Biochemist: The target is a SnoaL-like domain-containing protein from Actinomycetota.

Target sequence: MDLQEISDRLEIEGVLVRYTRAIDAGDWDALDSVFTPDAEIDYTESGGIADTYPAVKAWLAEVLPAFFPRRMHSLAQVDARLDGDTAQVTAYFHNPMPLPEPGGADGPDATNIVEFGGLYHHTMVRTADGWRSRRLHEEIVWKRGL

Starting binder: MRKKLDKSKILIEFIIDDIPNPADRKEAREIYKKLTKKLKEVIDDKDEEIQEKGWKEFKDGILEAINKFIDKQKNQ

Predicted structure:
Amino acid sequence: MDLQEISDRLEIEGVLVRYTRAIDAGDWDALDSVFTPDAEIDYTESGGIADTYPAVKAWLAEVLPAFFPRRMHSLAQVDARLDGDTAQVTAYFHNPMPLPEPGGADGPDATNIVEFGGLYHHTMVRTADGWRSRRLHEEIVWKRGL
Amino acid sequence: MRKKLDKSKILIEFIIDDIPNPADRKEAREIYKKLTKKLKEVIDDKDEEIQEKGWKEFKDGILEAINKFIDKQKNQ
Repeated sequence: MDLQEISDRLEIEGVLVRYTRAIDAGDWDALDSVFTPDAEIDYTESGGIADTYPAVKAWLAEVLPAFFPRRMHSLAQVDARLDGDTAQVTAYFHNPMPLPEPGGADGPDATNIVEFGGLYHHTMVRTADGWRSRRLHEEIVWKRGL
Repeated sequence: MRKKLDKSKILIEFIIDDIPNPADRKEAREIYKKLTKKLKEVIDDKDEEIQEKGWKEFKDGILEAINKFIDKQKNQ
């Protein structure tokens, strides 16, 4: 593994980390450093939409926090397969999301938790600004709490 | 406000359709229809406070229903 490949693999993992931090923090504009402007995203297996990045970003910002204000994505088992300026990247994720109760306290306690376990399937590309995802498919392997 | 409701329907219907008990799923759909109808009464109101209150009641009602059916599932 040469220095360029080491650098690419570190950057690709950085894209995945920025994704989870942006989603969990509700910092939707930070997703501009994750996706290409024309990226295609498919969240249909978890009850979301499939569309281009700008439409999905708007959906995330307007809908996700209304029903799942607390989220905590964990990533594991990153498999990146590089081919020049492209990479096929898969990563496991787990996202527990406490369901708010009307009148419930704001603290760290949770009673009902909706959670998904699955894989992110990315096609990533090297751009002038670094590596970015141009395609994300969210595969759900299991869900719990519903 | 109308666009927010339209975008939220996809997620809400996904959750309702995943309720395993058919009678519970039917009851959840009835609650969702009633909450949607009530929100639509104020969705185009010029008073933003009335719109925001309507949205809060809708969201809280949906969450109350989802929690109810999750709790019911746990007790079976």

All structures and binding changes here are computed predictions, not observations.

The first design changes binder Lys7 to Asn and Ile62 to Val. Lys7 touches target Trp59 and forms a salt bridge with Glu62, while Ile62 contacts target Phe67. Is the pair worth keeping?

Structural biologist: Yes, predicted binding improves, making this the running best. Asn7 keeps the packing and backbone hydrogen bond with Trp59 but loses the salt bridge, and Val62 still meets Phe67. These contacts don't explain the gain.

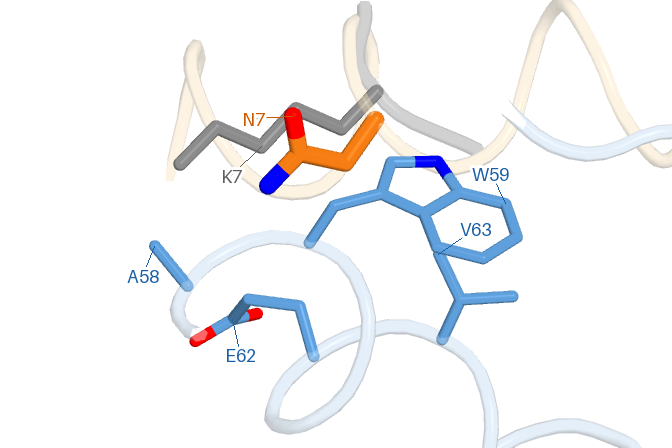
Lys7 to Asn near target Trp59 and Glu62, with old side chains gray, new ones orange and target residues blue. Each close-up shows one of several predicted models, with close polar atoms joined by dashes; a bond that most other predictions lack is treated as absent in the text.

Biochemist: Leu11 sits against target Val63, Phe67 and Phe68, and Phe14 against target Glu45, Ser46 and Gly47. How do Leu11 to Tyr and Phe14 to Ile affect complex formation?

Structural biologist: It is predicted to be strongly disfavoured, with no reliable binding arrangement. Tyrosine may crowd the hydrophobic patch, or isoleucine may cover less than the ring.

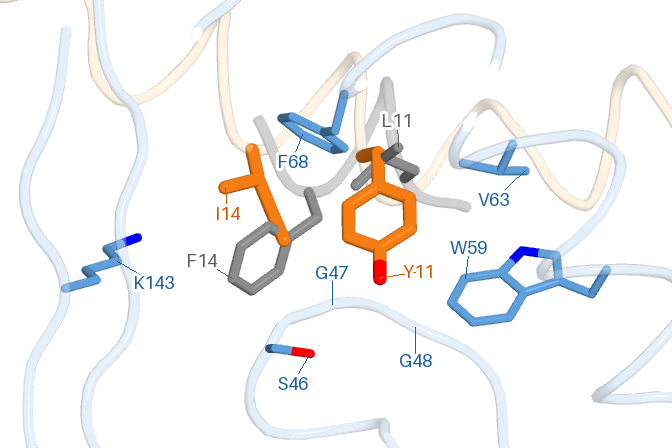
Leu11 to Tyr and Phe14 to Ile near target Gly47, Val63 and Phe68.

Biochemist: Asp18 forms a salt bridge with target Lys143, and Asp60 touches target Pro102. Does a design with Asp18 to Tyr and Asp60 to Glu outperform the running best?

Structural biologist: No, it is predicted to underperform badly, and its placement is uncertain. A bulky ring may fit poorly beside Lys143, though the longer Glu60 could also be responsible.

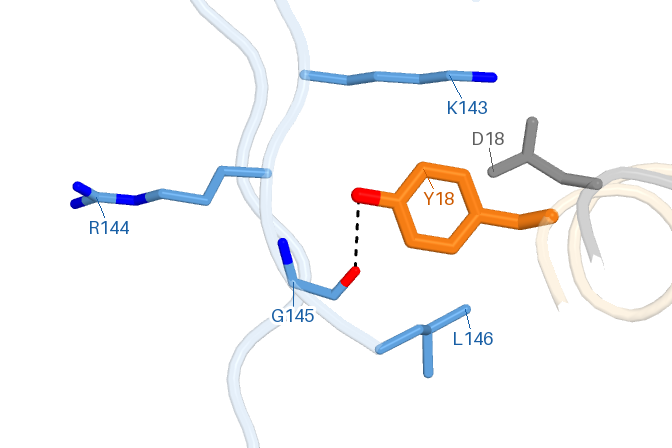
Asp18 to Tyr near target Lys143 and Leu146.

Biochemist: Next come Lys3 to Ser, Ile10 to Val and Asn67 to His. Lys3 has no lasting contact, Ile10 grazes target Gly47 through Ile49, and Asn67 hydrogen-bonds to target Asn112 and the Pro100 backbone. Is binding predicted to strengthen?

Structural biologist: Yes, it appears stronger, and this becomes the running best. Ser3 hydrogen-bonds to target Glu62, and Val10 settles against Gly48 and Ile49. His67 keeps both hydrogen bonds and adds packing on target Leu99 and Asn112, plausibly because its ring offers both polar atoms and a flat surface. Any of the three could contribute.

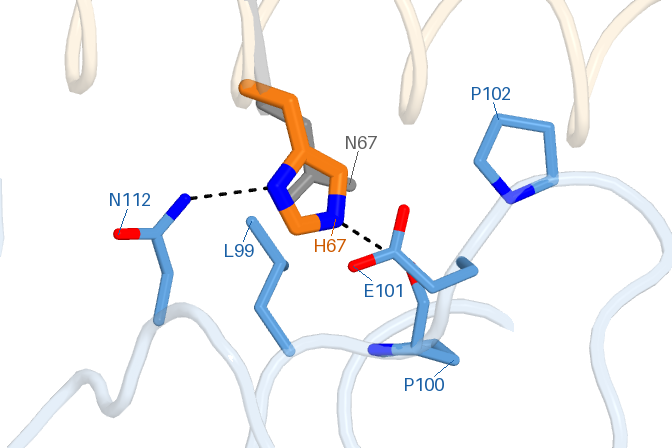
Asn67 to His near target Leu99, Pro100 and Asn112.

Biochemist: Leu11, on its hydrophobic patch, also shares a backbone hydrogen bond with target Gly47. Lys74 hydrogen-bonds to target Asn112. Do Leu11 to Thr and Lys74 to Thr help or harm?

Structural biologist: They greatly harm predicted binding, leaving no trustworthy model of the complex. Threonine may be too small and polar for the patch, and too short to reach Asn112.

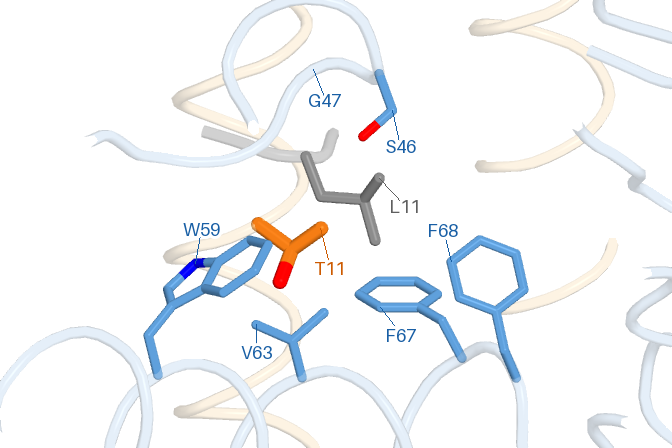
Leu11 to Thr near target Val63, Phe67 and Phe68.

Biochemist: Phe14 lies along the target's Glu45 to Gly47 loop, and Val62 touches target Phe67. Would Phe14 to Leu with Val62 to Asp be worth keeping?

Structural biologist: No, predicted binding declines sharply, and the binder finds no convincing position. Losing the ring could matter, as could putting a charge against a hydrophobic surface.

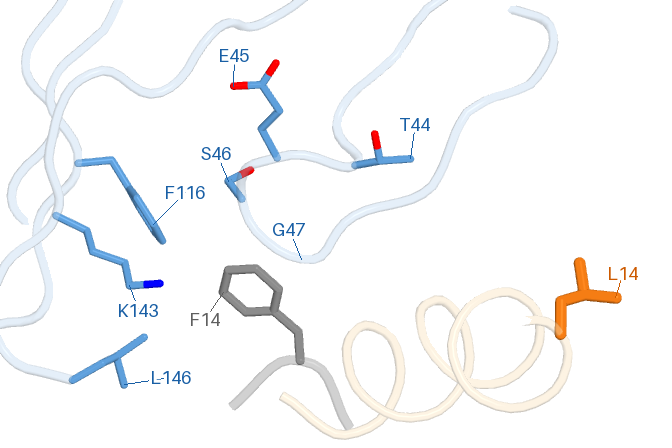
Phe14 to Leu, overlaid on the running best's pose, near target Glu45, Ser46 and Gly47.

Biochemist: Now Phe14 to Leu, on that same loop, accompanies Lys4 to Phe. Lys4 only brushes target Glu62. What happens to complex formation?

Structural biologist: It is predicted to be strongly disfavoured. Phe4 gains contacts with target Glu62, Val63, Ala66 and Phe67, but Leu14 retains only Ser46, and binder Leu11 loses Val63. New packing elsewhere apparently cannot compensate for a poorly covered loop.

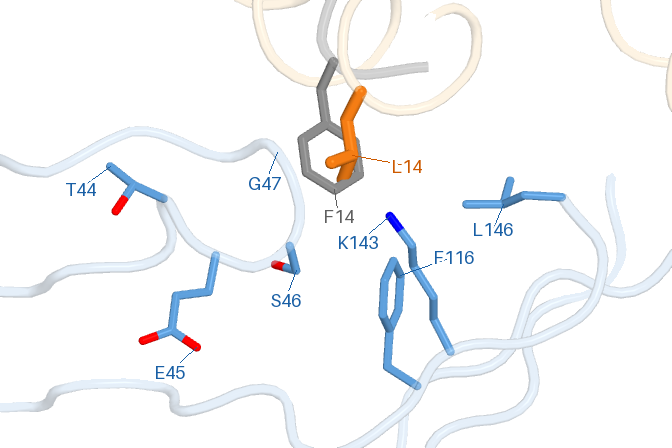
Phe14 to Leu near target Glu45, Ser46 and Gly47.

Biochemist: Ser3 hydrogen-bonds to target Glu62, Leu63 contacts target Phe67, Leu99 and Pro100, and Glu64 skims target Pro102. Do Ser3 to Leu, Leu63 to Met and Glu64 to Asp beat the running best?

Structural biologist: No, the design falls far behind in the predictions. Leu3 cannot make serine's hydrogen bond, Met63 misses Leu99, and Asp64 has no stable contact. Binder Asp60 also loses target Pro102 and Gly103, so both contacting helices may be less well seated.

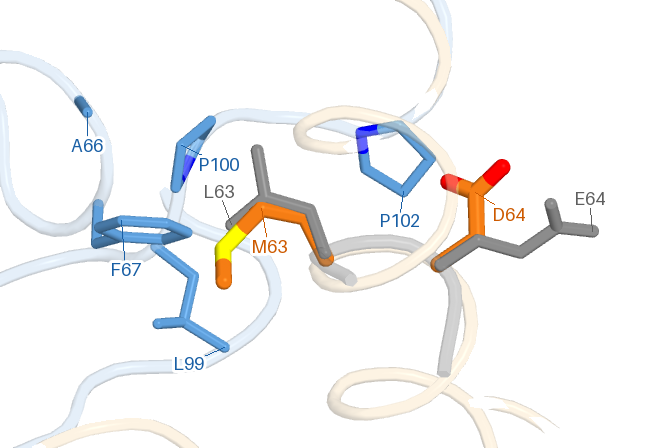
Leu63 to Met and Glu64 to Asp near target Phe67, Leu99 and Pro102.

Biochemist: Lys59 rests on target Ala66 and Phe67, and Asp71 hydrogen-bonds to target Asn112. Are Lys59 to Arg and Asp71 to Asn predicted to strengthen binding?

Structural biologist: Yes, it appears stronger, giving a new running best. Arg59 gives up Phe67 but hydrogen-bonds to the Ala66 backbone, and Asn71 keeps its bond to Asn112. Arginine's guanidinium suits a backbone carbonyl, which may help, though neither replacement is isolated.

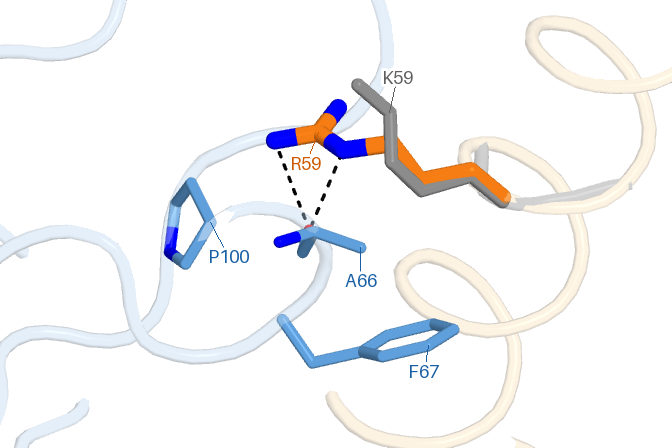
Lys59 to Arg near target Ala66 and Phe67.

Biochemist: Ile15 touches target Leu146, while Ile19, in a binder loop, has no lasting contact. Do Ile15 to Leu and Ile19 to Leu help or harm?

Structural biologist: They harm predicted binding. Leu19 stays clear of the target. Leu15 adds target Phe68, but binder Val10 loses Gly48 and Ile49, and Phe14 loses Glu45. The different branching may shift the first helix.

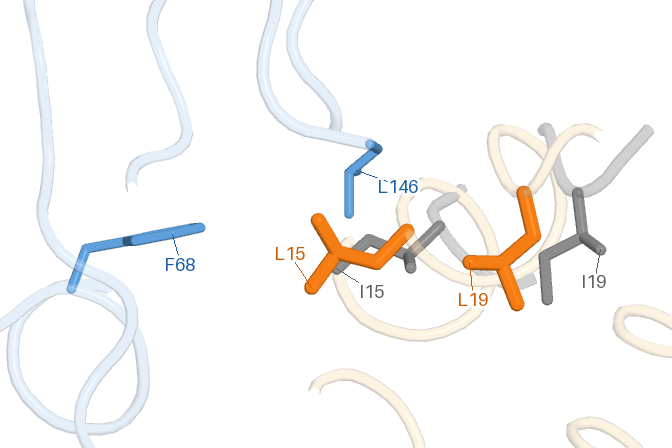
Ile15 to Leu and Ile19 to Leu near target Phe68 and Leu146.

Biochemist: Asp18 pairs with target Lys143, and Lys46 has no regular target partner. Are Asp18 to Asn and Lys46 to Pro worth adopting?

Structural biologist: Not especially; predicted binding barely changes, so the running best stays. Pro46 makes no contact, and Asn18 hydrogen-bonds to Lys143. A small polar group seems sufficient there, even without charge.

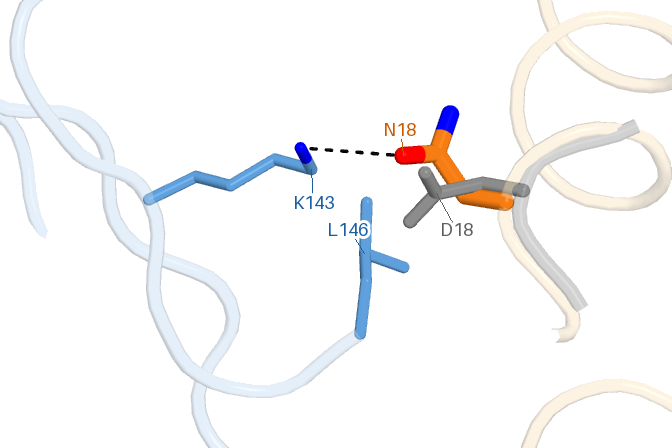
Asp18 to Asn near target Lys143.

Biochemist: Ile12 grazes target Phe67, Ile15 meets target Leu146, and Glu64 now rests on target Pro102. How do Ile12 to Val, Ile15 to Leu and Glu64 to Ala affect complex formation?

Structural biologist: It is predicted to be disfavoured. Val12 contacts Phe67, Leu15 adds Phe68, and Ala64 keeps Pro102. However, binder Arg59 loses its hydrogen bond to Ala66, which may outweigh the added packing.

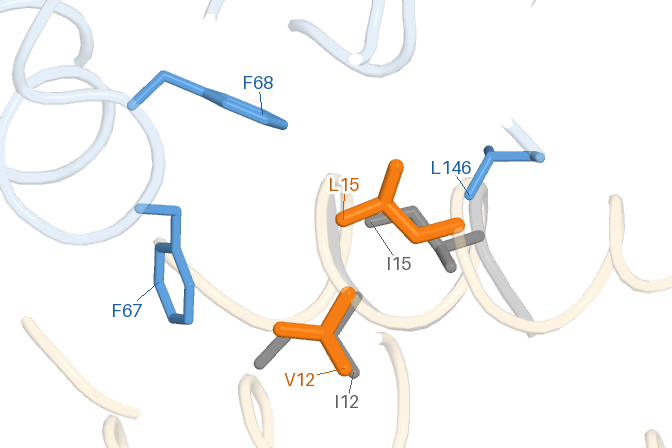
Ile15 to Leu and Ile12 to Val near target Phe67, Phe68 and Leu146.

Biochemist: Glu48 has no steady contact, and Lys56 only brushes target Gly103. Do Glu48 to Pro and Lys56 to Glu outperform the running best?

Structural biologist: No, they are predicted to perform alike, and neither is kept. Neither new residue engages the target, which probably explains the tolerance.

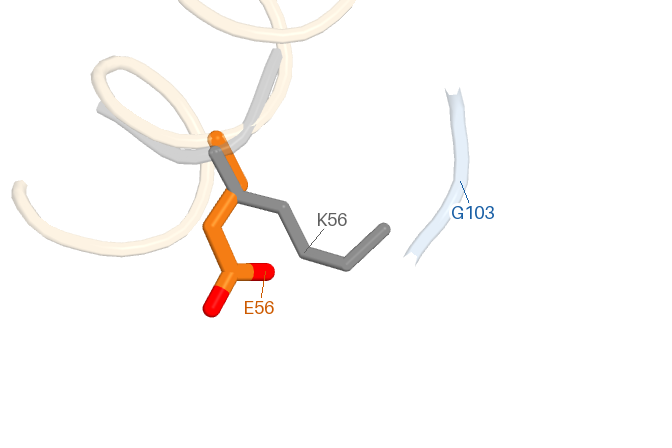
Lys56 to Glu near target Gly103.

Biochemist: Take Asp6 to Glu, Ile15 to Leu and Pro20 to Ser. Only Ile15 has a steady partner, target Leu146. Is stronger binding predicted?

Structural biologist: No, it appears weaker. Glu6 and Ser20 stay unengaged. Leu15 again reaches Phe68, while binder Val10 loses Ile49 and Leu63 loses Phe67. Leu15 recurs in three weaker designs, making it the likely cause despite its extra contact.

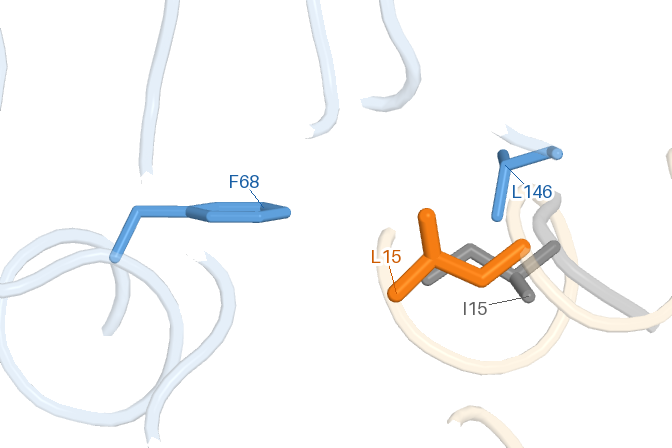
Ile15 to Leu near target Phe68 and Leu146.

Biochemist: Ile12 skims target Phe67, and Phe14 covers target Glu45 through Gly47. Do Ile12 to Trp and Phe14 to Lys help or harm?

Structural biologist: They harm predicted binding severely. Trp12 finds no stable contact, Lys14 keeps only Gly47, and binder Leu11 loses Val63. A flexible, charged chain probably cannot replace a flat ring here.

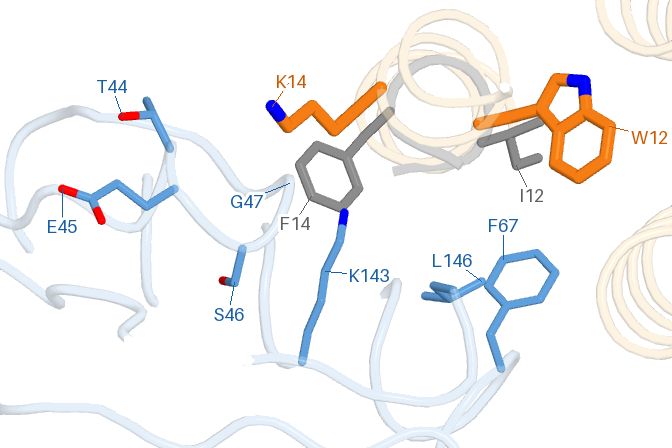
Phe14 to Lys and Ile12 to Trp near target Ser46, Gly47 and Phe67.

Biochemist: Leu11 contacts target Val63, Phe67 and Phe68, Lys56 grazes target Gly103, and Arg59 bonds to target Ala66. Would Leu11 to Asn, Lys56 to Leu and Arg59 to Lys be worth keeping?

Structural biologist: No, predicted binding drops steeply, with no dependable arrangement. Earlier designs accommodate Lys59, and position 56 is peripheral, so polar Asn11 on the hydrophobic patch is the main suspect.

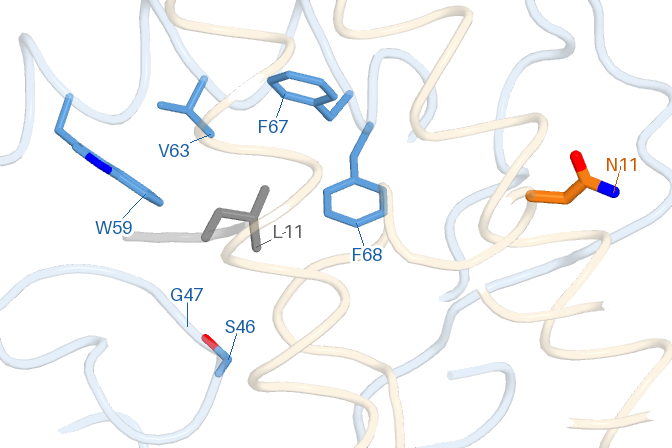
Leu11 to Asn, overlaid on the running best's pose, near target Val63, Phe67 and Phe68.

Biochemist: Ser8 touches target Phe67, and Phe14 spans target Glu45 through Gly47. What do Ser8 to Gly and Phe14 to Ile do to complex formation?

Structural biologist: It is predicted to be strongly disfavoured. Gly8 merely brushes target Val63, and Ile14 keeps only Gly47. Reduced loop coverage is a likely cause, and glycine may also loosen the helix.

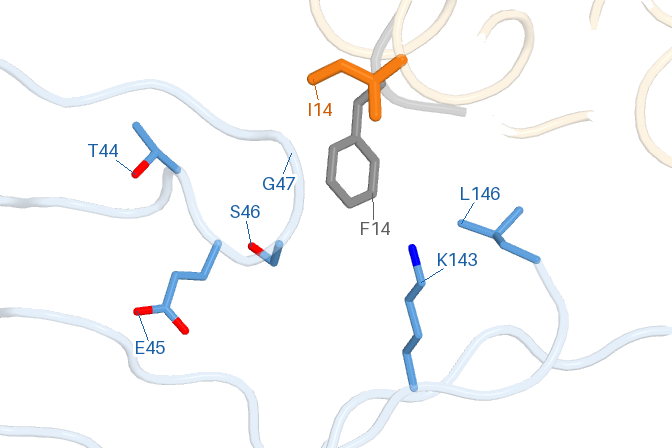
Phe14 to Ile near target Glu45, Ser46 and Gly47.

Biochemist: Which design is best overall?

Structural biologist: The one carrying Lys3 to Ser, Lys7 to Asn, Ile10 to Val, Lys59 to Arg, Ile62 to Val, Asn67 to His and Asp71 to Asn. It is predicted to bind far better than the start, with a confidently modelled interface.

Final binder: MRSKLDNSKVLIEFIIDDIPNPADRKEAREIYKKLTKKLKEVIDDKDEEIQEKGWKEFRDGVLEAIHKFINKQKNQ

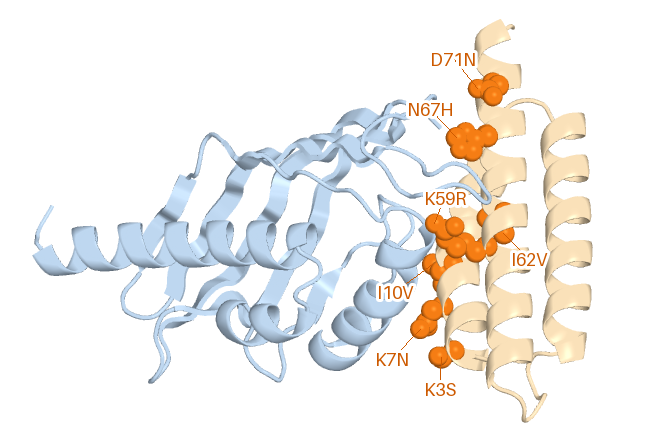
The final complex, target pale blue and binder pale orange, with changed side chains as orange spheres.

Biochemist: What does this target want from a binder?

Structural biologist: On the first helix, the predictions favour leucine at 11 against target Val63, Phe67 and Phe68, phenylalanine at 14 across target Glu45 through Gly47, and isoleucine at 15 against target Leu146. Small polar residues suit 3 and 7, near target Glu62, and 18, near target Lys143.

On the third helix, they favour hydrophobic residues at 62 and 63 against target Phe67, arginine at 59 for the target's Ala66 backbone, and histidine at 67 with hydrogen-bonding residues at 71 and 74 around target Asn112.

Since replacements always come in groups, individual effects remain inferences. Still, the predictions argue against polar or bulky residues at 11, losing the ring at 14, leucine at 15, and gaining new contacts at the expense of established ones.